A binder for this site on a Pseudomonadota acetyltransferase has to satisfy charged and nonpolar groups at once. The target's Arg58, Arg121, Glu122 and Asp126 share the surface with Tyr59, Val83, Leu123 and exposed loop backbone, so covering the greasy parts risks burying polar groups without partners.

Target sequence: MHLQTPRLLLRAMRPSDDKDLFRIYGDPATNTFNPAGPYPDLAHAQKVLADRLRSCQRYGYDSWAIATQGAPDTLIGFGGLSVRLYGDETINNLGYRFATSAWGKGYATELSRFALEYGFRELGLDTISARVRRHHQASIHVLEKTGLRFVNEIHDVDNAPPSLVYAITQQEWQADRSRECG

Starting minibinder, 67 residues: GFDYEEYARQARAIGHRERRNFMIALDKYGDNPSPEIEQALFKKMLAAIKEQLPALLKRFEEEAAAQ

A model of the two together, with the target as the first chain:
């Protein structure tokens, strides 16, 4: 099943997405702010993809494969909502990564707005969270534009500065939408 | 009138949320929870759905009657 935004086409990931996942997550340019670095090889991407497919089966959702509506067979990124465990807390994570050719076009904001609506209205989620590196200003700007609020800092990667946690509740999202309507 | 599309969306959202809650609860018992634990958690999921769906229907019927 395909979901869509004005410019994007979103679908569940498939086993055949391994090379595209590696192309995008293995690109050093998309990992500038990622302390773990790019995926080292296709086998790593295949392992991550298998985990994402299992998570989707288990919880009913995970990140989407993303294309533009004008080029539906050419993936430009991956992202959306996923269940993540941090310590003993389970969160609904908003995350994405786009190929460099797709940057600067507002796609991250467009995806994030759709994911919030989908998560709150279709999946019935209570809170959606995101983690971002403090120096990744473009990603912070996207989170702020879509209504997520700064919550705290967490030490999620050894030997790296803490990540910033942003979140938005269903009630906050609904209140923001009511103000925009009138 | 009765907003059937919005009702259906919210009914599906109840199902998605309760199934997710069930799976998260199972995860706390490790990789191989006993059949007794799984059955108990599944019954809890069903009970939550059974409580929420009639309330959702009643709310939509009341909203339609108020229009």

All structures and binding effects here were computed, and none was checked by experiment.

The starting binder met the target through its first helix, with Glu6 paired to target Arg121 at one end and Asp27 paired to target Arg58 at the other. A script chose the swaps and made each mutant from the best design so far.

## Mutant 1: positions 6, 24 and 27

Glu6→Gln, Ile24→Phe and Asp27→Lys were together predicted to be harmful. The two acids had formed the salt bridges to target Arg121 and Arg58, while Ile24 lay against target Tyr59 and Thr90. The mutant could not be placed reliably. Neutralizing one acid and reversing the other plausibly cost both bridges, though the bulkier Phe24 may have contributed.

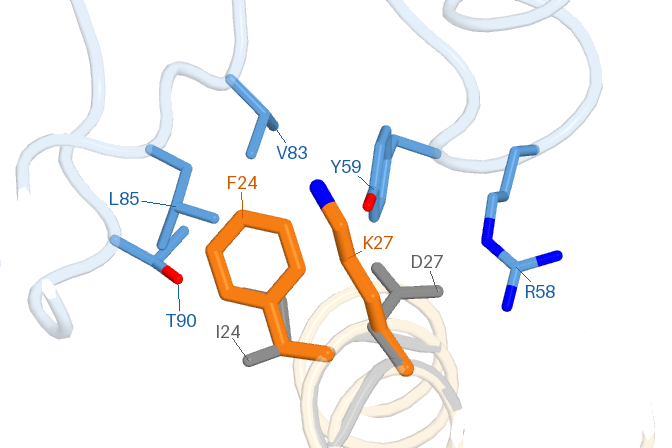
Ile24→Phe and Asp27→Lys laid onto the earlier pose, with old side chains gray, new ones orange, and target residues including Arg58, Tyr59 and Thr90 blue. Here and below, any dashes link polar atoms that lie close in one sampled model; some don't hold up in repeat predictions, and the text doesn't count them.

## Mutant 2: positions 9 and 17

Predicted binding was reduced by Arg9→His with Arg17→Ser. Arg9 had rested on target Arg121 and Glu122, and Arg17 had hydrogen-bonded to the backbone of target Gly124. No dependable complex emerged, but the shorter replacements may have been unable to reach those partners.

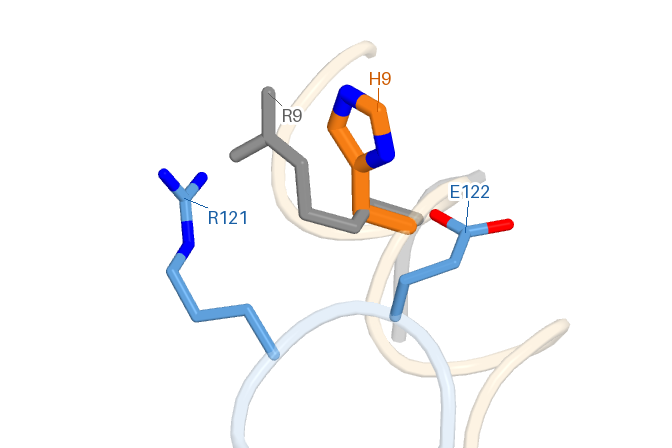
Arg9→His beside target Arg121 and Glu122.

## Mutant 3: positions 17 and 23

Arg17→Lys plus Met23→Ser was expected to reduce affinity. Lysine kept the charge near target Gly124 but lacked arginine's hydrogen-bonding geometry, and serine removed most of a side chain that had covered target Arg58 and Tyr59. Either could have mattered, and the new contacts were uncertain.

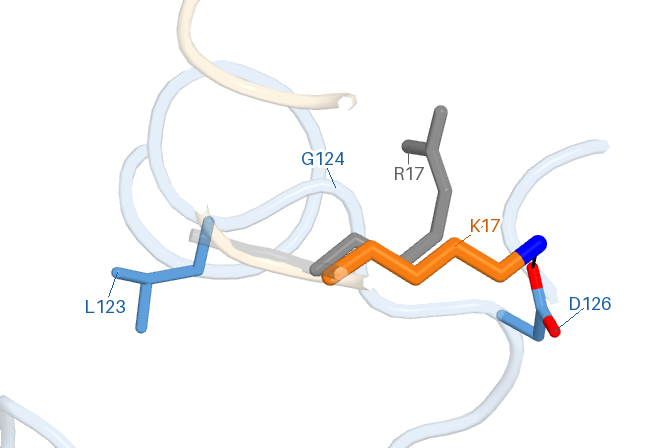
Arg17→Lys near target Leu123, Gly124 and Asp126.

## Mutant 4: position 9

Arg9→Trp alone was predicted to be harmful, so the starting design stayed in place. The swap removed a positive charge close to target Arg121, yet left no trustworthy pose. Perhaps a flexible arginine suited the neighboring Arg121 and Glu122 better than a rigid indole did, despite the like charges.

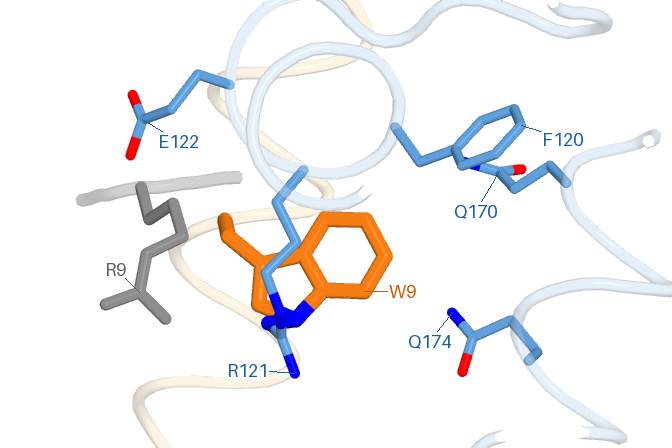
Arg9→Trp with target Phe120, Arg121 and Glu122.

## Mutant 5: positions 16 and 20

With His16→Tyr and Arg20→Tyr, predicted binding was greatly improved, and both swaps were carried forward. Tyr16 kept histidine's contact with target Leu123 and added Gly60. Position 20 left target Tyr61 and Leu125 for Tyr59, Val83, Thr90 and Asn92. Tyrosine plausibly suited these spots because its ring can cover nonpolar surface while its hydroxyl tolerates polar neighbors, although neither swap was tested alone.

Elsewhere, binder Arg17 traded packing against target Gly124 for a salt bridge with Asp126. Target Tyr59 gained a contact with binder Arg19 and lost its hydrogen bond to binder Asp27.

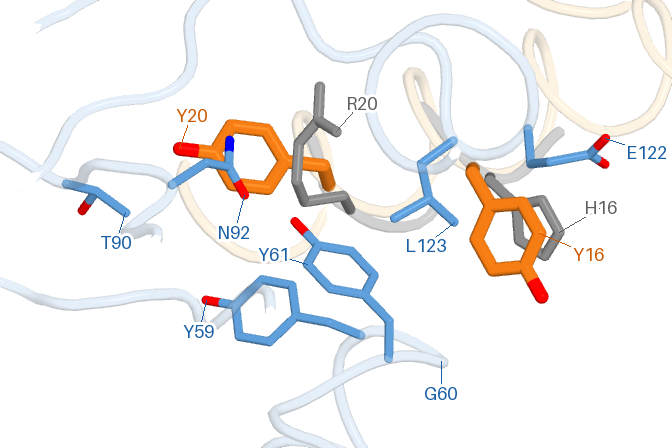
His16→Tyr and Arg20→Tyr among target Tyr59, Gly60, Thr90, Asn92 and Leu123.

## Mutant 6: positions 6, 16 and 23

Glu6→Tyr, Tyr16→Leu and Met23→Pro were expected to reduce affinity sharply. The old residues had engaged the target at Arg121, at Gly60 and Leu123, and at Arg58 and Tyr59, respectively. The mutant's placement was unresolved. Besides disturbing three contact points, it may have distorted the first helix, since proline cannot donate a backbone hydrogen bond.

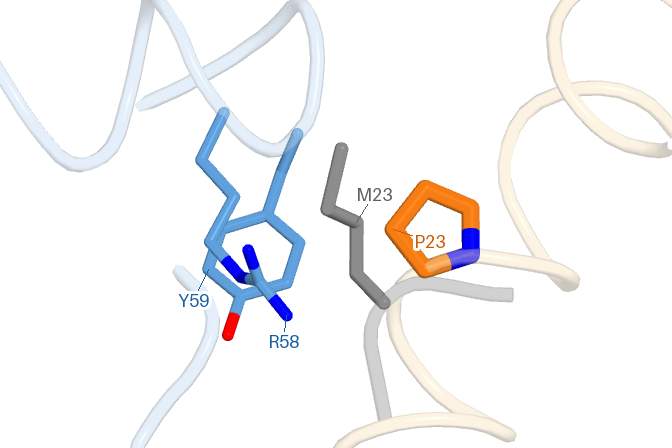
Met23→Pro next to target Arg58 and Tyr59.

## Mutant 7: position 16

Tyr16→Trp was predicted to be very harmful. Tyrosine had fitted against target Gly60 and Leu123, whereas tryptophan gave no credible arrangement. Being aromatic was apparently insufficient, and the double ring may have been too wide so close to the target backbone.

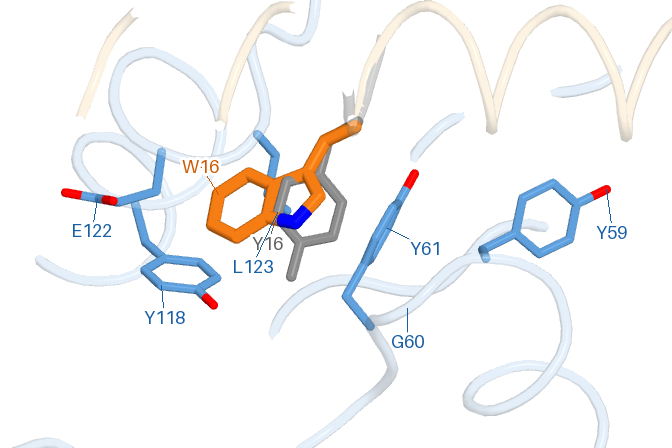
Tyr16→Trp overlaid on the earlier pose, near target Gly60, Tyr61 and Leu123.

## Mutant 8: position 19

Predicted binding fell steeply with Arg19→Phe. Arginine had hydrogen-bonded to the backbone of target Gln57 and Arg58 while leaning on Tyr59. A phenyl ring cannot donate those bonds, which may explain why the mutant found no convincing position.

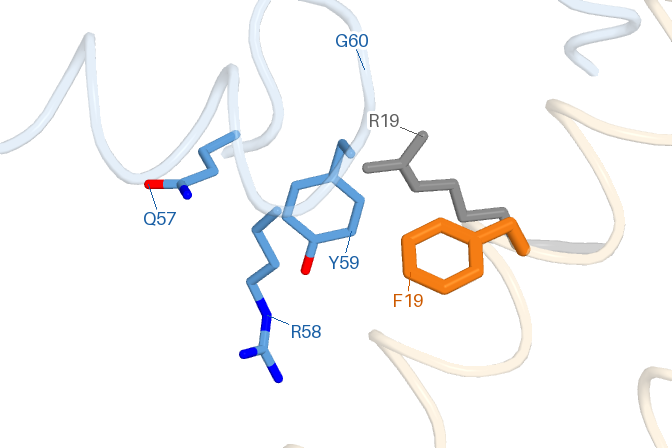
Arg19→Phe placed on the earlier pose, beside target Gln57, Arg58 and Tyr59.

## Mutant 9: position 27

Asp27→Tyr was expected to reduce affinity greatly. It replaced the salt-bridge partner of target Arg58 with a large neutral ring, and the resulting complex was too uncertain to read. Lost charge pairing would also fit mutant 1, which carried lysine here.

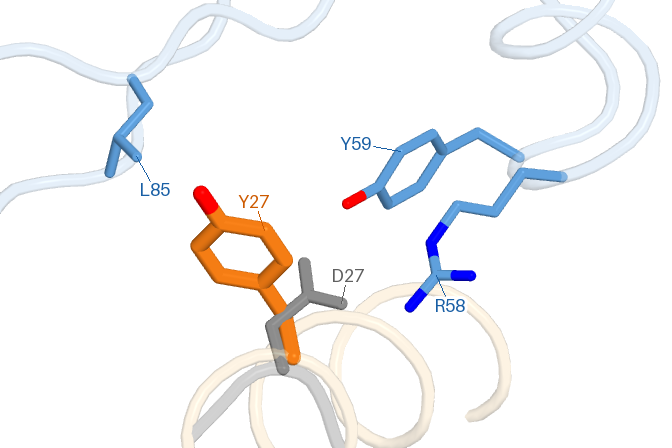
Asp27→Tyr superimposed on the earlier pose, with target Arg58, Tyr59 and Leu85.

## Mutant 10: position 23

Met23→Phe was predicted to be helpful and joined the two tyrosines in the best design so far. Phenylalanine lay against target Arg58 and Tyr59, as methionine had, although a backbone hydrogen bond with Arg58 was no longer seen. A flat, less flexible side chain may have covered the same surface more effectively.

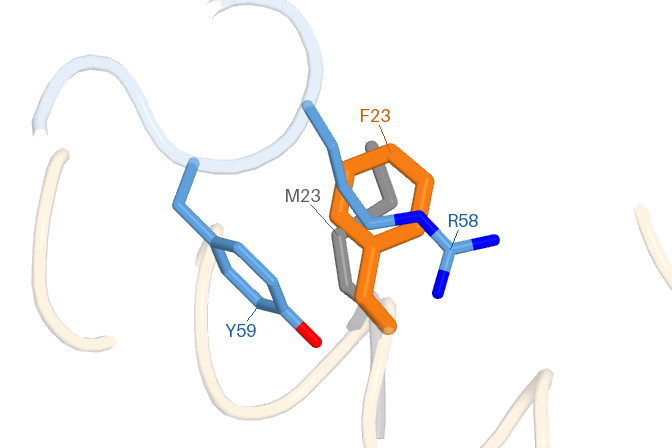
Met23→Phe alongside target Arg58 and Tyr59.

## Mutant 11: position 59

The binder's Arg59→Lys left predicted binding essentially unchanged and was not kept. This second-helix position made no lasting contact with the target before or after the swap, and its charge was preserved.

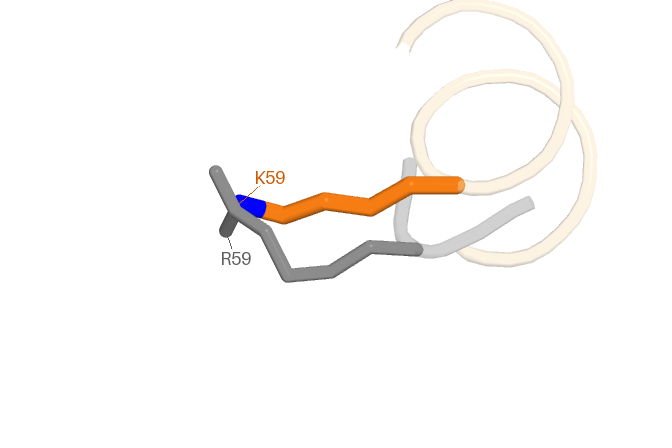
Binder Arg59→Lys, with no target residue near enough to draw.

## Mutant 12: positions 31 and 37

Asp31→Glu with Ile37→Val was predicted to be harmless, but offered no clear gain and was set aside. Both were conservative swaps, in the binder's loop and second helix respectively, and neither position engaged the target steadily in either form.

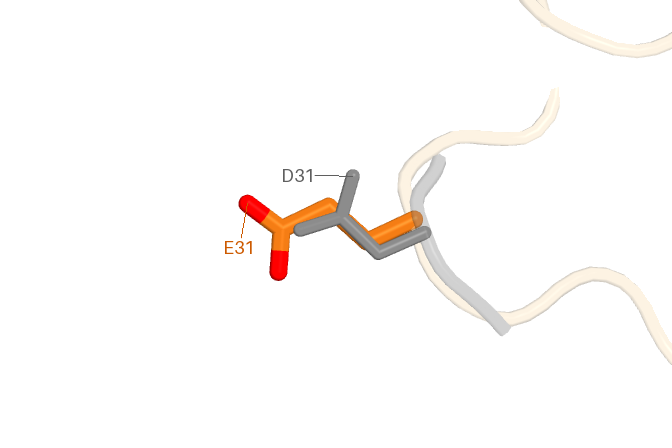
Asp31→Glu, with no target residue in drawing range.

## Mutant 13: positions 7, 37 and 54

Tyr7→Phe, Ile37→Val and Pro54→Ala were together expected to enhance affinity, and all three were retained. None of the old or new residues touched the target consistently, so contacts did not explain the gain. Replacing a proline might have steadied the second helix, but no mutant isolated that swap.

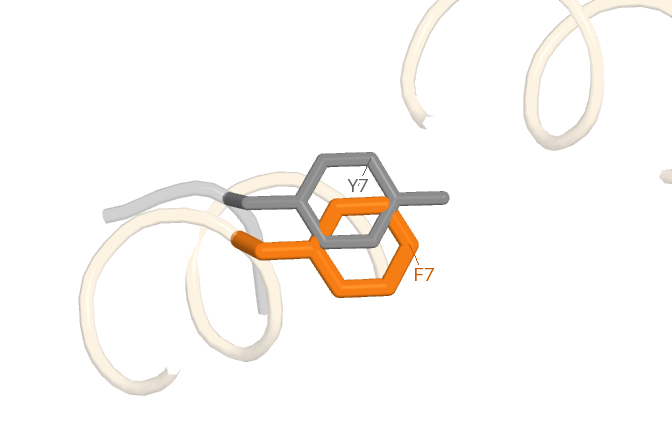
Tyr7→Phe, too far from the target for any of its residues to appear.

## Mutant 14: position 16

Predicted binding was much reduced by Tyr16→Leu. Leucine still reached target Leu123 but lost Gly60. Binder Arg17 also exchanged its salt bridge with target Asp126 for a hydrogen bond to the Gly124 backbone, and binder Arg19 came off target Tyr59. Several gains of mutant 5 were thus undone, suggesting that the tyrosine helped seat its neighbors too.

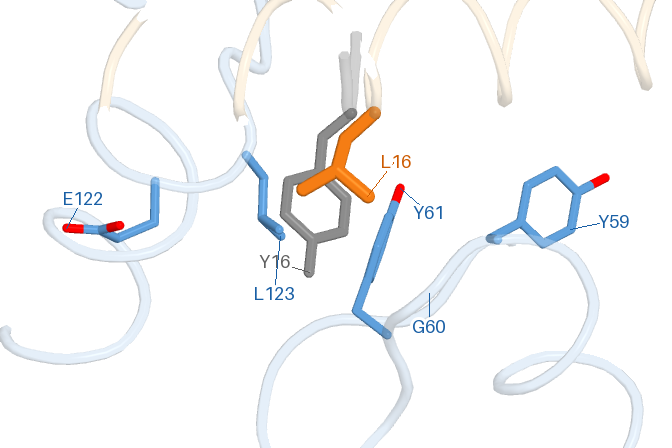
Tyr16→Leu facing target Tyr59, Gly60 and Leu123.

## Mutant 15: positions 12, 19 and 20

The combination of Arg12→His, Arg19→Ile and Tyr20→Phe was predicted to be strongly harmful. In the best design so far, Arg12 paired with target Glu122, Arg19 bonded to the backbone of target Gln57 and Arg58, and Tyr20 covered target Tyr59, Val83 and Asn92. No reliable new contacts could be assigned. Losing Arg19 would echo mutant 8, but the other swaps could share the blame.

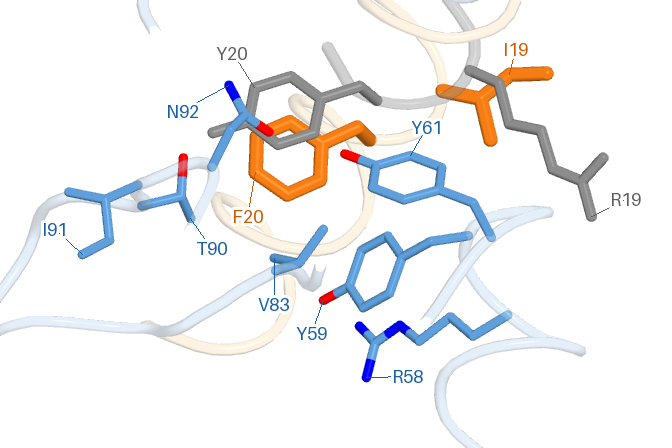
Arg19→Ile and Tyr20→Phe near target Arg58, Tyr59, Val83 and Asn92.

## Mutant 16: positions 9 and 16

Arg9→Leu with Tyr16→Leu was expected to reduce affinity severely. Arg9 had hydrogen-bonded to the backbone of target Arg121, and Tyr16 had spanned target Gly60 and Leu123. The mutant had no well-defined pose. Because Leu16 alone had already caused a large predicted loss, the cost of Leu9 remained unclear.

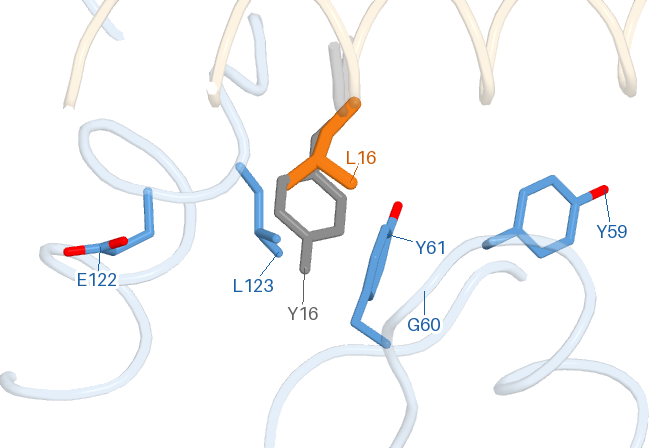
Tyr16→Leu with target Gly60, Glu122 and Leu123.

## What the predictions favored

The best design overall was mutant 13, with predicted binding far better than at the start. It carried Tyr7→Phe, His16→Tyr, Arg20→Tyr, Met23→Phe, Ile37→Val and Pro54→Ala.

Final sequence: GFDYEEFARQARAIGYRERYNFFIALDKYGDNPSPEVEQALFKKMLAAIKEQLAALLKRFEEEAAAQ

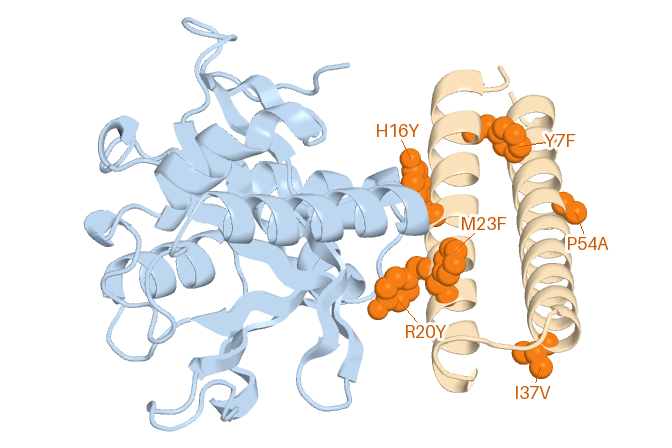
The whole final complex, with the target pale blue, the binder pale orange and side chains that differ from the start as orange spheres.

The predictions favored a helix with an aromatic center: Tyr16 against target Gly60 and Leu123, Tyr20 against target Tyr59, Val83 and Asn92, and Phe23 against target Arg58 and Tyr59. Beside them, Ile24 covered target Thr90. Position 16 was selective, with both tryptophan and leucine faring much worse than tyrosine.

Around that center, the favored design kept charged side chains with specific partners. Glu6 and Asp27 paired with target Arg121 and Arg58, Arg12 and Arg17 paired with target Glu122 and Asp126, and Arg9 and Arg19 hydrogen-bonded to target backbone. Single swaps argued against putting aromatic rings in place of Arg9, Arg19 or Asp27, while evidence for the other charges came only from combined swaps. Serine and proline at position 23 likewise appeared only in combinations, both disfavored. Away from the interface, the mostly conservative swaps tried were predicted to be harmless or helpful, so the models left more freedom there than on the binding face.